Client: The target is the VPS9 domain of human Ras and Rab interactor 2: DGSWKQLKENLQLVRQRNPQELGVFAPTPDFVDVEKIKVKFMTMQKMYSPEKKVMLLLRVCKLIYTVMENNSGRMYGADDFLPVLTYVIAQCDMLELDTEIEYMMELLDPSLLHGEGGYYLTSAYGALSLIKNFQEEQAA

The starting design is a 75-residue minibinder: MTREEILARIAELEDAISAGSKLYPTLAKNLRVSGKEQGGSDATVNRVLNAIEQFIINNIAEVERLKAELAEIDQ

The predicted pose of the binder on its target:
Amino acid sequence: DGSWKQLKENLQLVRQRNPQELGVFAPTPDFVDVEKIKVKFMTMQKMYSPEKKVMLLLRVCKLIYTVMENNSGRMYGADDFLPVLTYVIAQCDMLELDTEIEYMMELLDPSLLHGEGGYYLTSAYGALSLIKNFQEEQAA
Amino acid sequence: MTREEILARIAELEDAISAGSKLYPTLAKNLRVSGKEQGGSDATVNRVLNAIEQFIINNIAEVERLKAELAEIDQ
């Protein structure tokens, strides 16, 4: 698991940042909601079906939108969602999520790619990519 | 890293590179279509897609670095 060393380091760097440094300007899930999301990702690991895994990812993404909207009274879109998703993934601090996303990516077929499933899977893959590319230097 | 760890890392990265590269056009299409439906701007969609692309590029570079390290071990 050599690639997980770099991911672990990057997760720690991202977890230590204020949400605004990640581009988050919408309300974020609190500790309780993050723990619920982490449990859903852990449940995902026990599934065989990529379809069921994608559906659980959809539920996580819907929870994030609900938190954003309930805490502000505003409607938010994808521009606000992606930074919040990146933040939540970092707060979950699960190396195994990378494996789960890759698994779903490898098993993409037309039925999984159409509609919300493909969108949210792409968004999660993108959020992980942002974390893996995170190289913010310390300002002196 | 041991030789065995380097080989395993290369295999993992090459699998990730292949999957990402093969699927990128489909993922890009889905993100652009569904992202627009969710109120996403071109800037946000492009930021995500650029991050995916850069991650693939970084993986390719890391494979090259690991192959060089392996060559030093193997002479």

What is the site like?

Consultant: It is mostly helical. The target offers acidic D79, E102 and E106, nonpolar or aromatic L82, M105, Y119, Y125 and L130, and polar T122, S123, S129 and N133. All structures and outcomes here are computed predictions, not measurements. Each design makes replacements in the best binder so far, the baseline, and is compared with it.

Client: What does L31Q do in helix 1?

Consultant: Predicted affinity falls. A nonpolar side chain becomes an amide, but neither binder is placed reliably on the target, so contacts cannot explain the result.

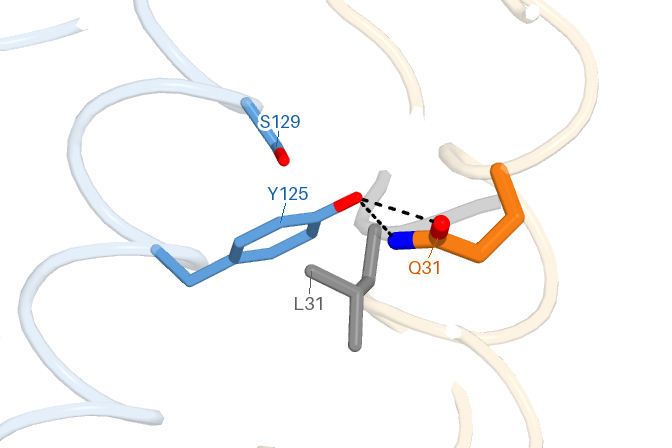
L31Q near target Y125 and S129, with the old binder laid onto the new pose, the old side chain gray, the new orange and target residues blue. These views use one predicted model apiece and draw its polar contacts as dashes; a bond that most other predictions lack is treated as absent in the text.

Client: And S41N in the loop, with A51Y in helix 2?

Consultant: That design comes out behind in the prediction. Both side chains grow, but the binder's placement remains too uncertain to interpret.

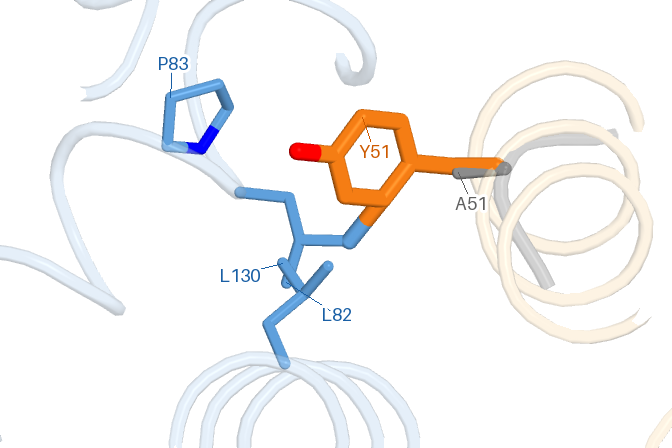
A51Y near target L82, P83 and L130, with the old binder laid onto the new pose.

Client: What about L27T in helix 1?

Consultant: Predicted affinity is lower. Threonine is smaller and more polar, though again there are no dependable contacts to consult. The start remains the baseline.

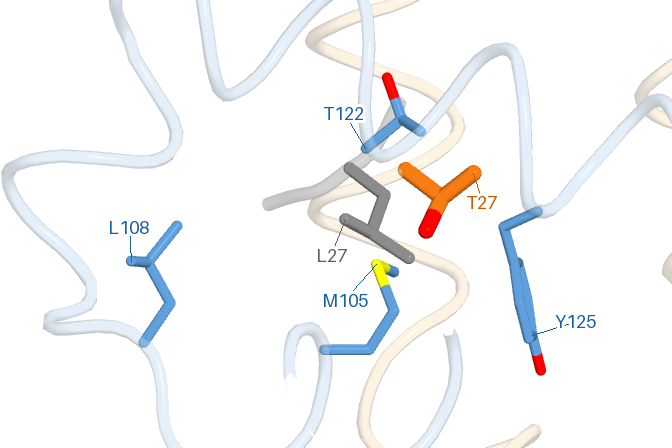
L27T with target M105, L108, T122 and Y125.

Client: A19R and L23R together, on the same helix?

Consultant: Predicted affinity rises sharply, making this the baseline. The binder now has a credible pose. R19 forms a salt bridge with target E102 and rests against E106. R23 pairs with both glutamates, lies against target M105 and Y125, and hydrogen-bonds to that tyrosine. Long, positive side chains a turn apart plausibly suit this acidic patch, though neither replacement can be credited alone.

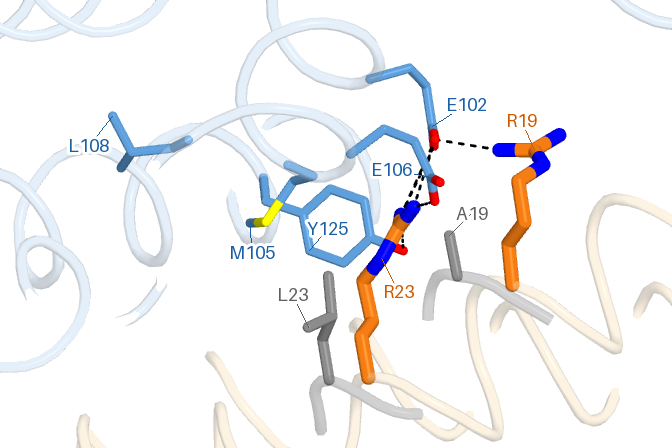
A19R and L23R with target E102, M105, E106 and Y125.

Client: How does F55V fare in helix 2?

Consultant: It comes out slightly ahead in the prediction and is kept. Phenylalanine contacts target K132, while valine contacts S129 too, perhaps because a smaller group sits closer. Elsewhere, binder N30 trades its hydrogen bond to target H114 for bonds to T122 and the L113 backbone.

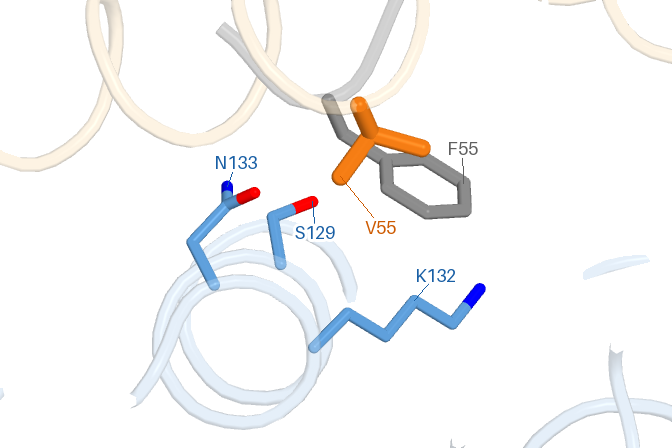
F55V with target S129, K132 and N133.

Client: What about L27I with N58E?

Consultant: Predicted affinity falls. Isoleucine keeps leucine's target neighbours, M105, T122 and Y125, but E58 in helix 2 loses asparagine's hydrogen bond to target N133. Binder N30 also loses its bond to target T122. Either replacement could be responsible.

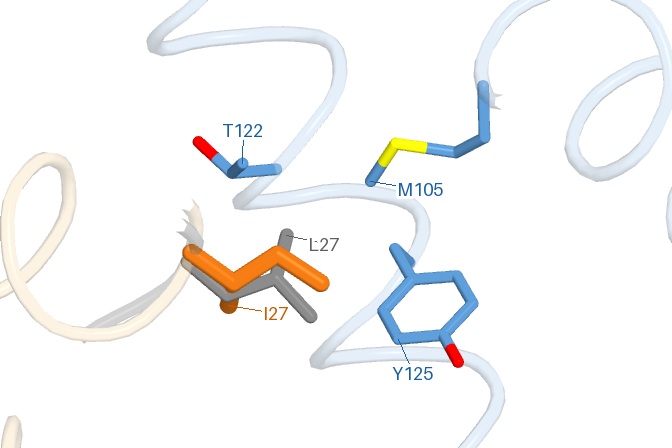
L27I with target M105, T122 and Y125.

Client: And N30Y in helix 1, with Q54Y in helix 2?

Consultant: This design comes out far behind in the prediction. Y30 leans on target L113 and H114 without asparagine's hydrogen bonds, and Y54 only grazes target N133, which glutamine lies against. The rings may be too bulky for these polar contacts, but their effects cannot be separated.

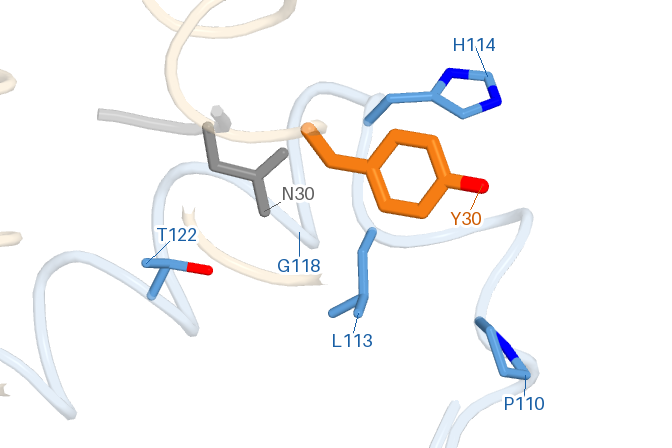
N30Y with target L113, H114, G118 and T122.

Client: Suppose L27T is paired with V55N?

Consultant: Predicted affinity is lower. T27 keeps target T122 and Y125 but loses M105. N55 retains valine's contacts and adds a hydrogen bond to the target's S129 backbone, while binder N30 loses its hydrogen bonds. Reduced nonpolar packing may contribute.

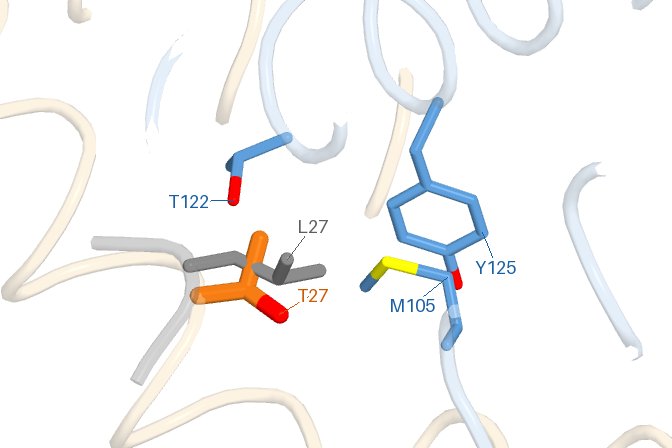
L27T with target M105, T122 and Y125.

Client: What does R47Y do in helix 2?

Consultant: Predicted affinity falls slightly. Both side chains meet target L130, but tyrosine lacks arginine's hydrogen bond to the target's L22 backbone, which may explain the small cost.

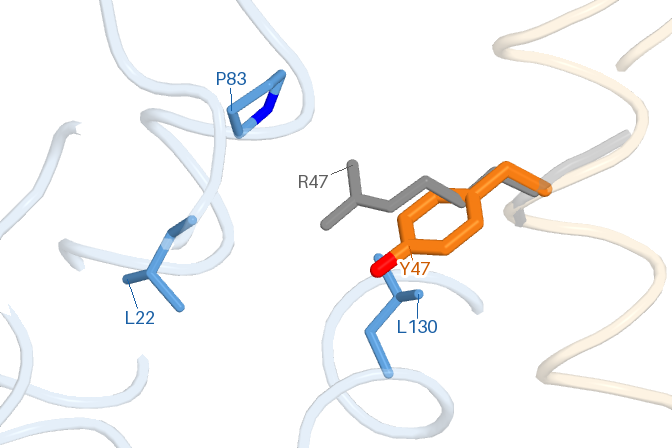
R47Y with target L22, P83 and L130.

Client: R23S with Q38Y, both in helix 1?

Consultant: The pair comes out slightly behind in the prediction. Serine loses the salt bridges to target E102 and E106, while Y38 preserves glutamine's contacts with target A78 and Y119. Binder K22 picks up a salt bridge to target E106, possibly cushioning the loss.

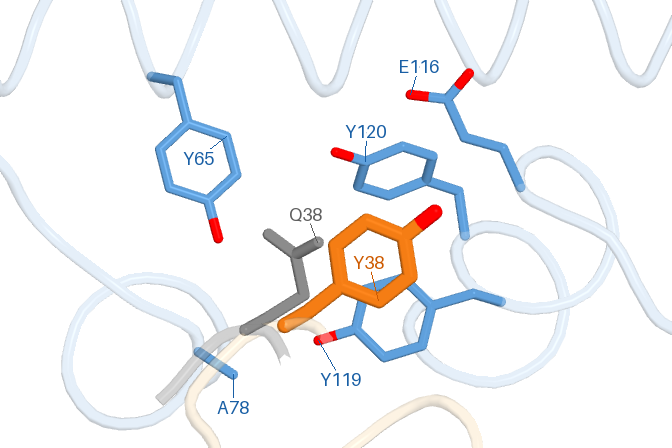
Q38Y with target Y65, A78, E116, Y119 and Y120.

Client: And R23L with N58Q?

Consultant: Predicted affinity is lower. Of arginine's target partners, leucine keeps only M105. Q58 still hydrogen-bonds to target N133 and also reaches E136, so the missing salt bridges seem the likelier cause, though this design does not isolate them.

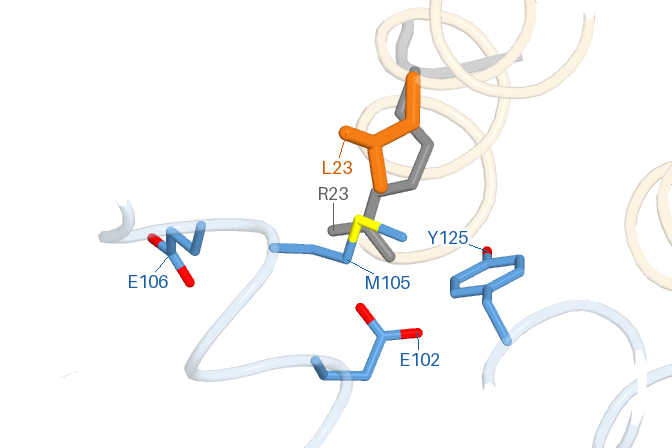
R23L with target E102, M105, E106 and Y125.

Client: What about N30H alone?

Consultant: It comes out behind in the prediction. Histidine keeps the hydrogen bond to the target's L113 backbone and adds one to the Y119 backbone, but gives up T122. Binder L27, V48 and I52 each lose a contact too, so the ring may disturb the wider fit.

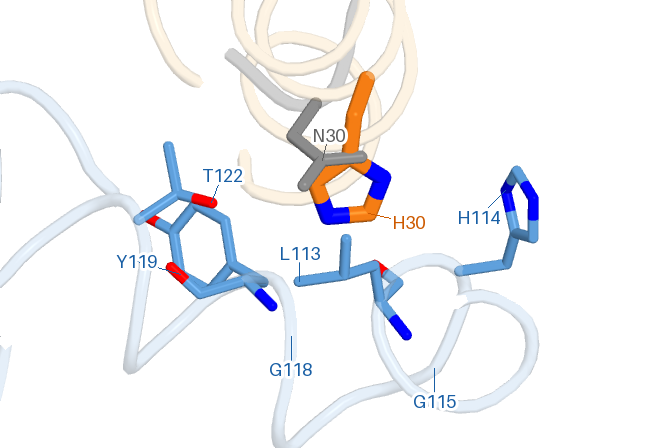
N30H with target L113, H114, G118, Y119 and T122.

Client: And G35A in helix 1?

Consultant: Predicted affinity falls. Glycine and alanine both merely brush target A78 and Y119, so local contacts explain little. The added methyl might shift the helix, since binder L27 loses target M105 and binder N30 loses its hydrogen bonds.

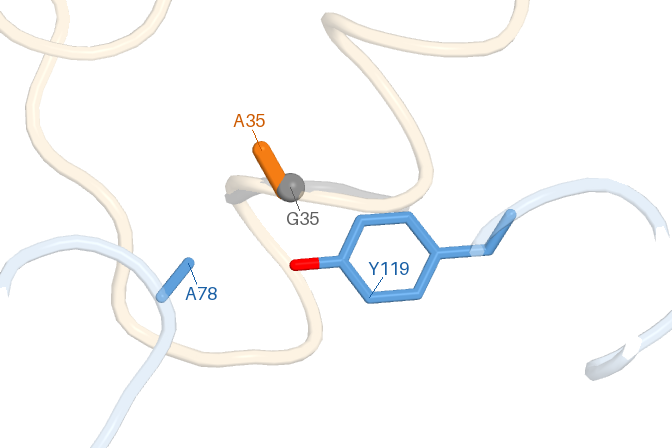
G35A with target A78 and Y119.

Client: How does G39W fare in the loop?

Consultant: Predicted affinity is lower. Where glycine hardly meets the target, tryptophan lies against its A78, L82, Y119 and S123, with a hydrogen bond between backbones at D79. However, binder N30 loses target T122, and binder S34 loses target Y119. Accommodating the ring may cost more than it gains.

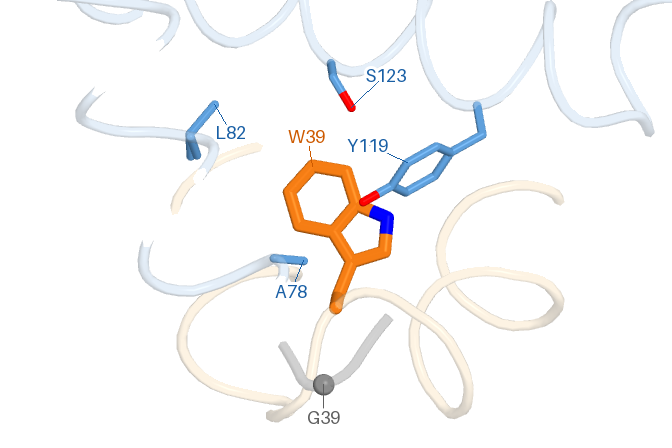
G39W with target A78, L82, Y119 and S123.

Client: What about Q38Y by itself?

Consultant: The design comes out behind in the prediction. Either residue contacts target Y119 and shares a backbone hydrogen bond with A78. Binder R23 stops packing against target Y125, but the contacts offer no clear explanation.

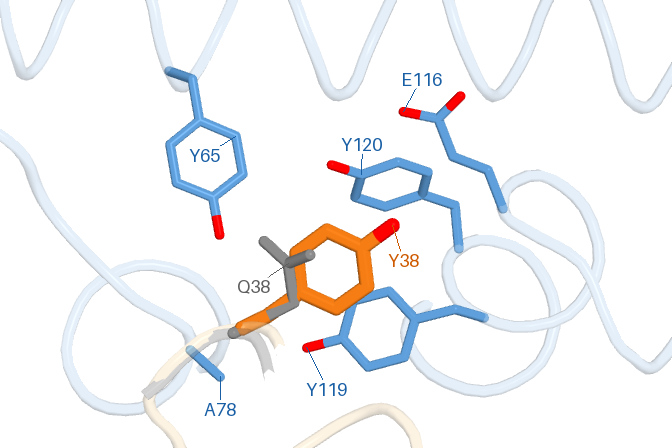
Q38Y with target Y65, A78, E116, Y119 and Y120.

Client: And L31Y?

Consultant: Predicted affinity rises, and this becomes the baseline. Leucine touches only target T122, whereas tyrosine spans Y119, T122 and S123 and hydrogen-bonds to S123. A ring bearing a hydroxyl seems to suit this partly aromatic, partly polar surface. Binder T44 and V48 also gain contact with target L82, while binder N30 switches from target L113 and T122 back to H114.

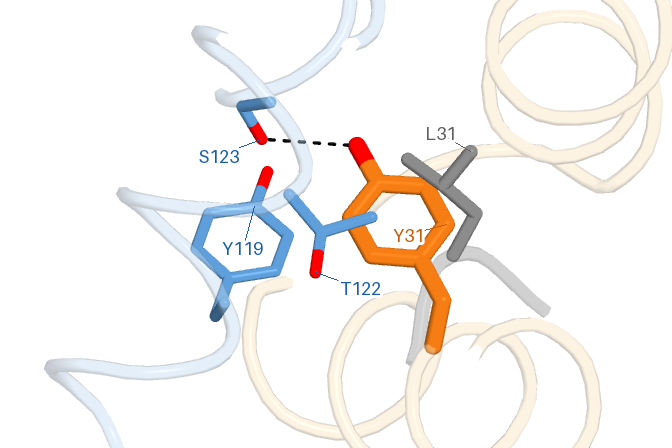
L31Y with target Y119, T122 and S123.

Client: Which design is best overall?

Consultant: The one carrying A19R, L23R, L31Y and F55V. It comes out far ahead of the start in the prediction, with a confidently modelled interface: MTREEILARIAELEDAISRGSKRYPTLAKNYRVSGKEQGGSDATVNRVLNAIEQVIINNIAEVERLKAELAEIDQ

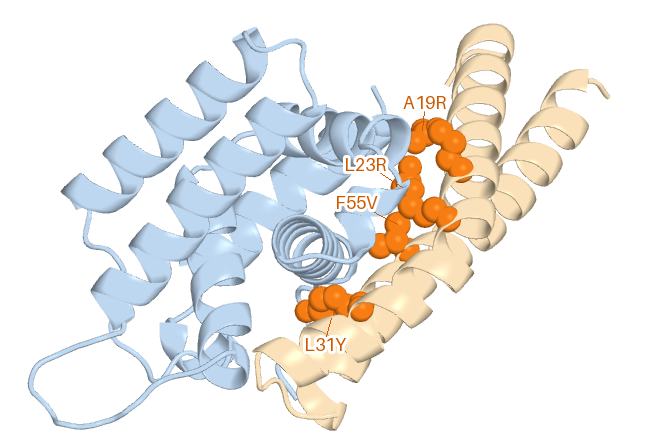
The final complex, with the target pale blue, the binder pale orange and the side chains from A19R, L23R, L31Y and F55V as orange spheres.

Client: So what does this target want from a binder?

Consultant: On helix 1, the predictions favor arginines at 19 and 23 facing target E102 and E106, leucine at 27 against target M105, T122 and Y125, and tyrosine at 31 reaching target Y119 and S123.

On helix 2, they slightly favor compact valine over phenylalanine at 55, and arginine over tyrosine at 47. The best design also keeps amides at 54 and 58 beside target N133, and hydroxyl side chains at 41 and 44 bonded to target D79, though none of these is varied alone.

The predictions favor keeping N30, Q38 and the glycines at 35 and 39, so avoid rings at 30 and 38 and added bulk at those glycines. Extra contacts at one position need not raise predicted affinity when others are lost along the interface.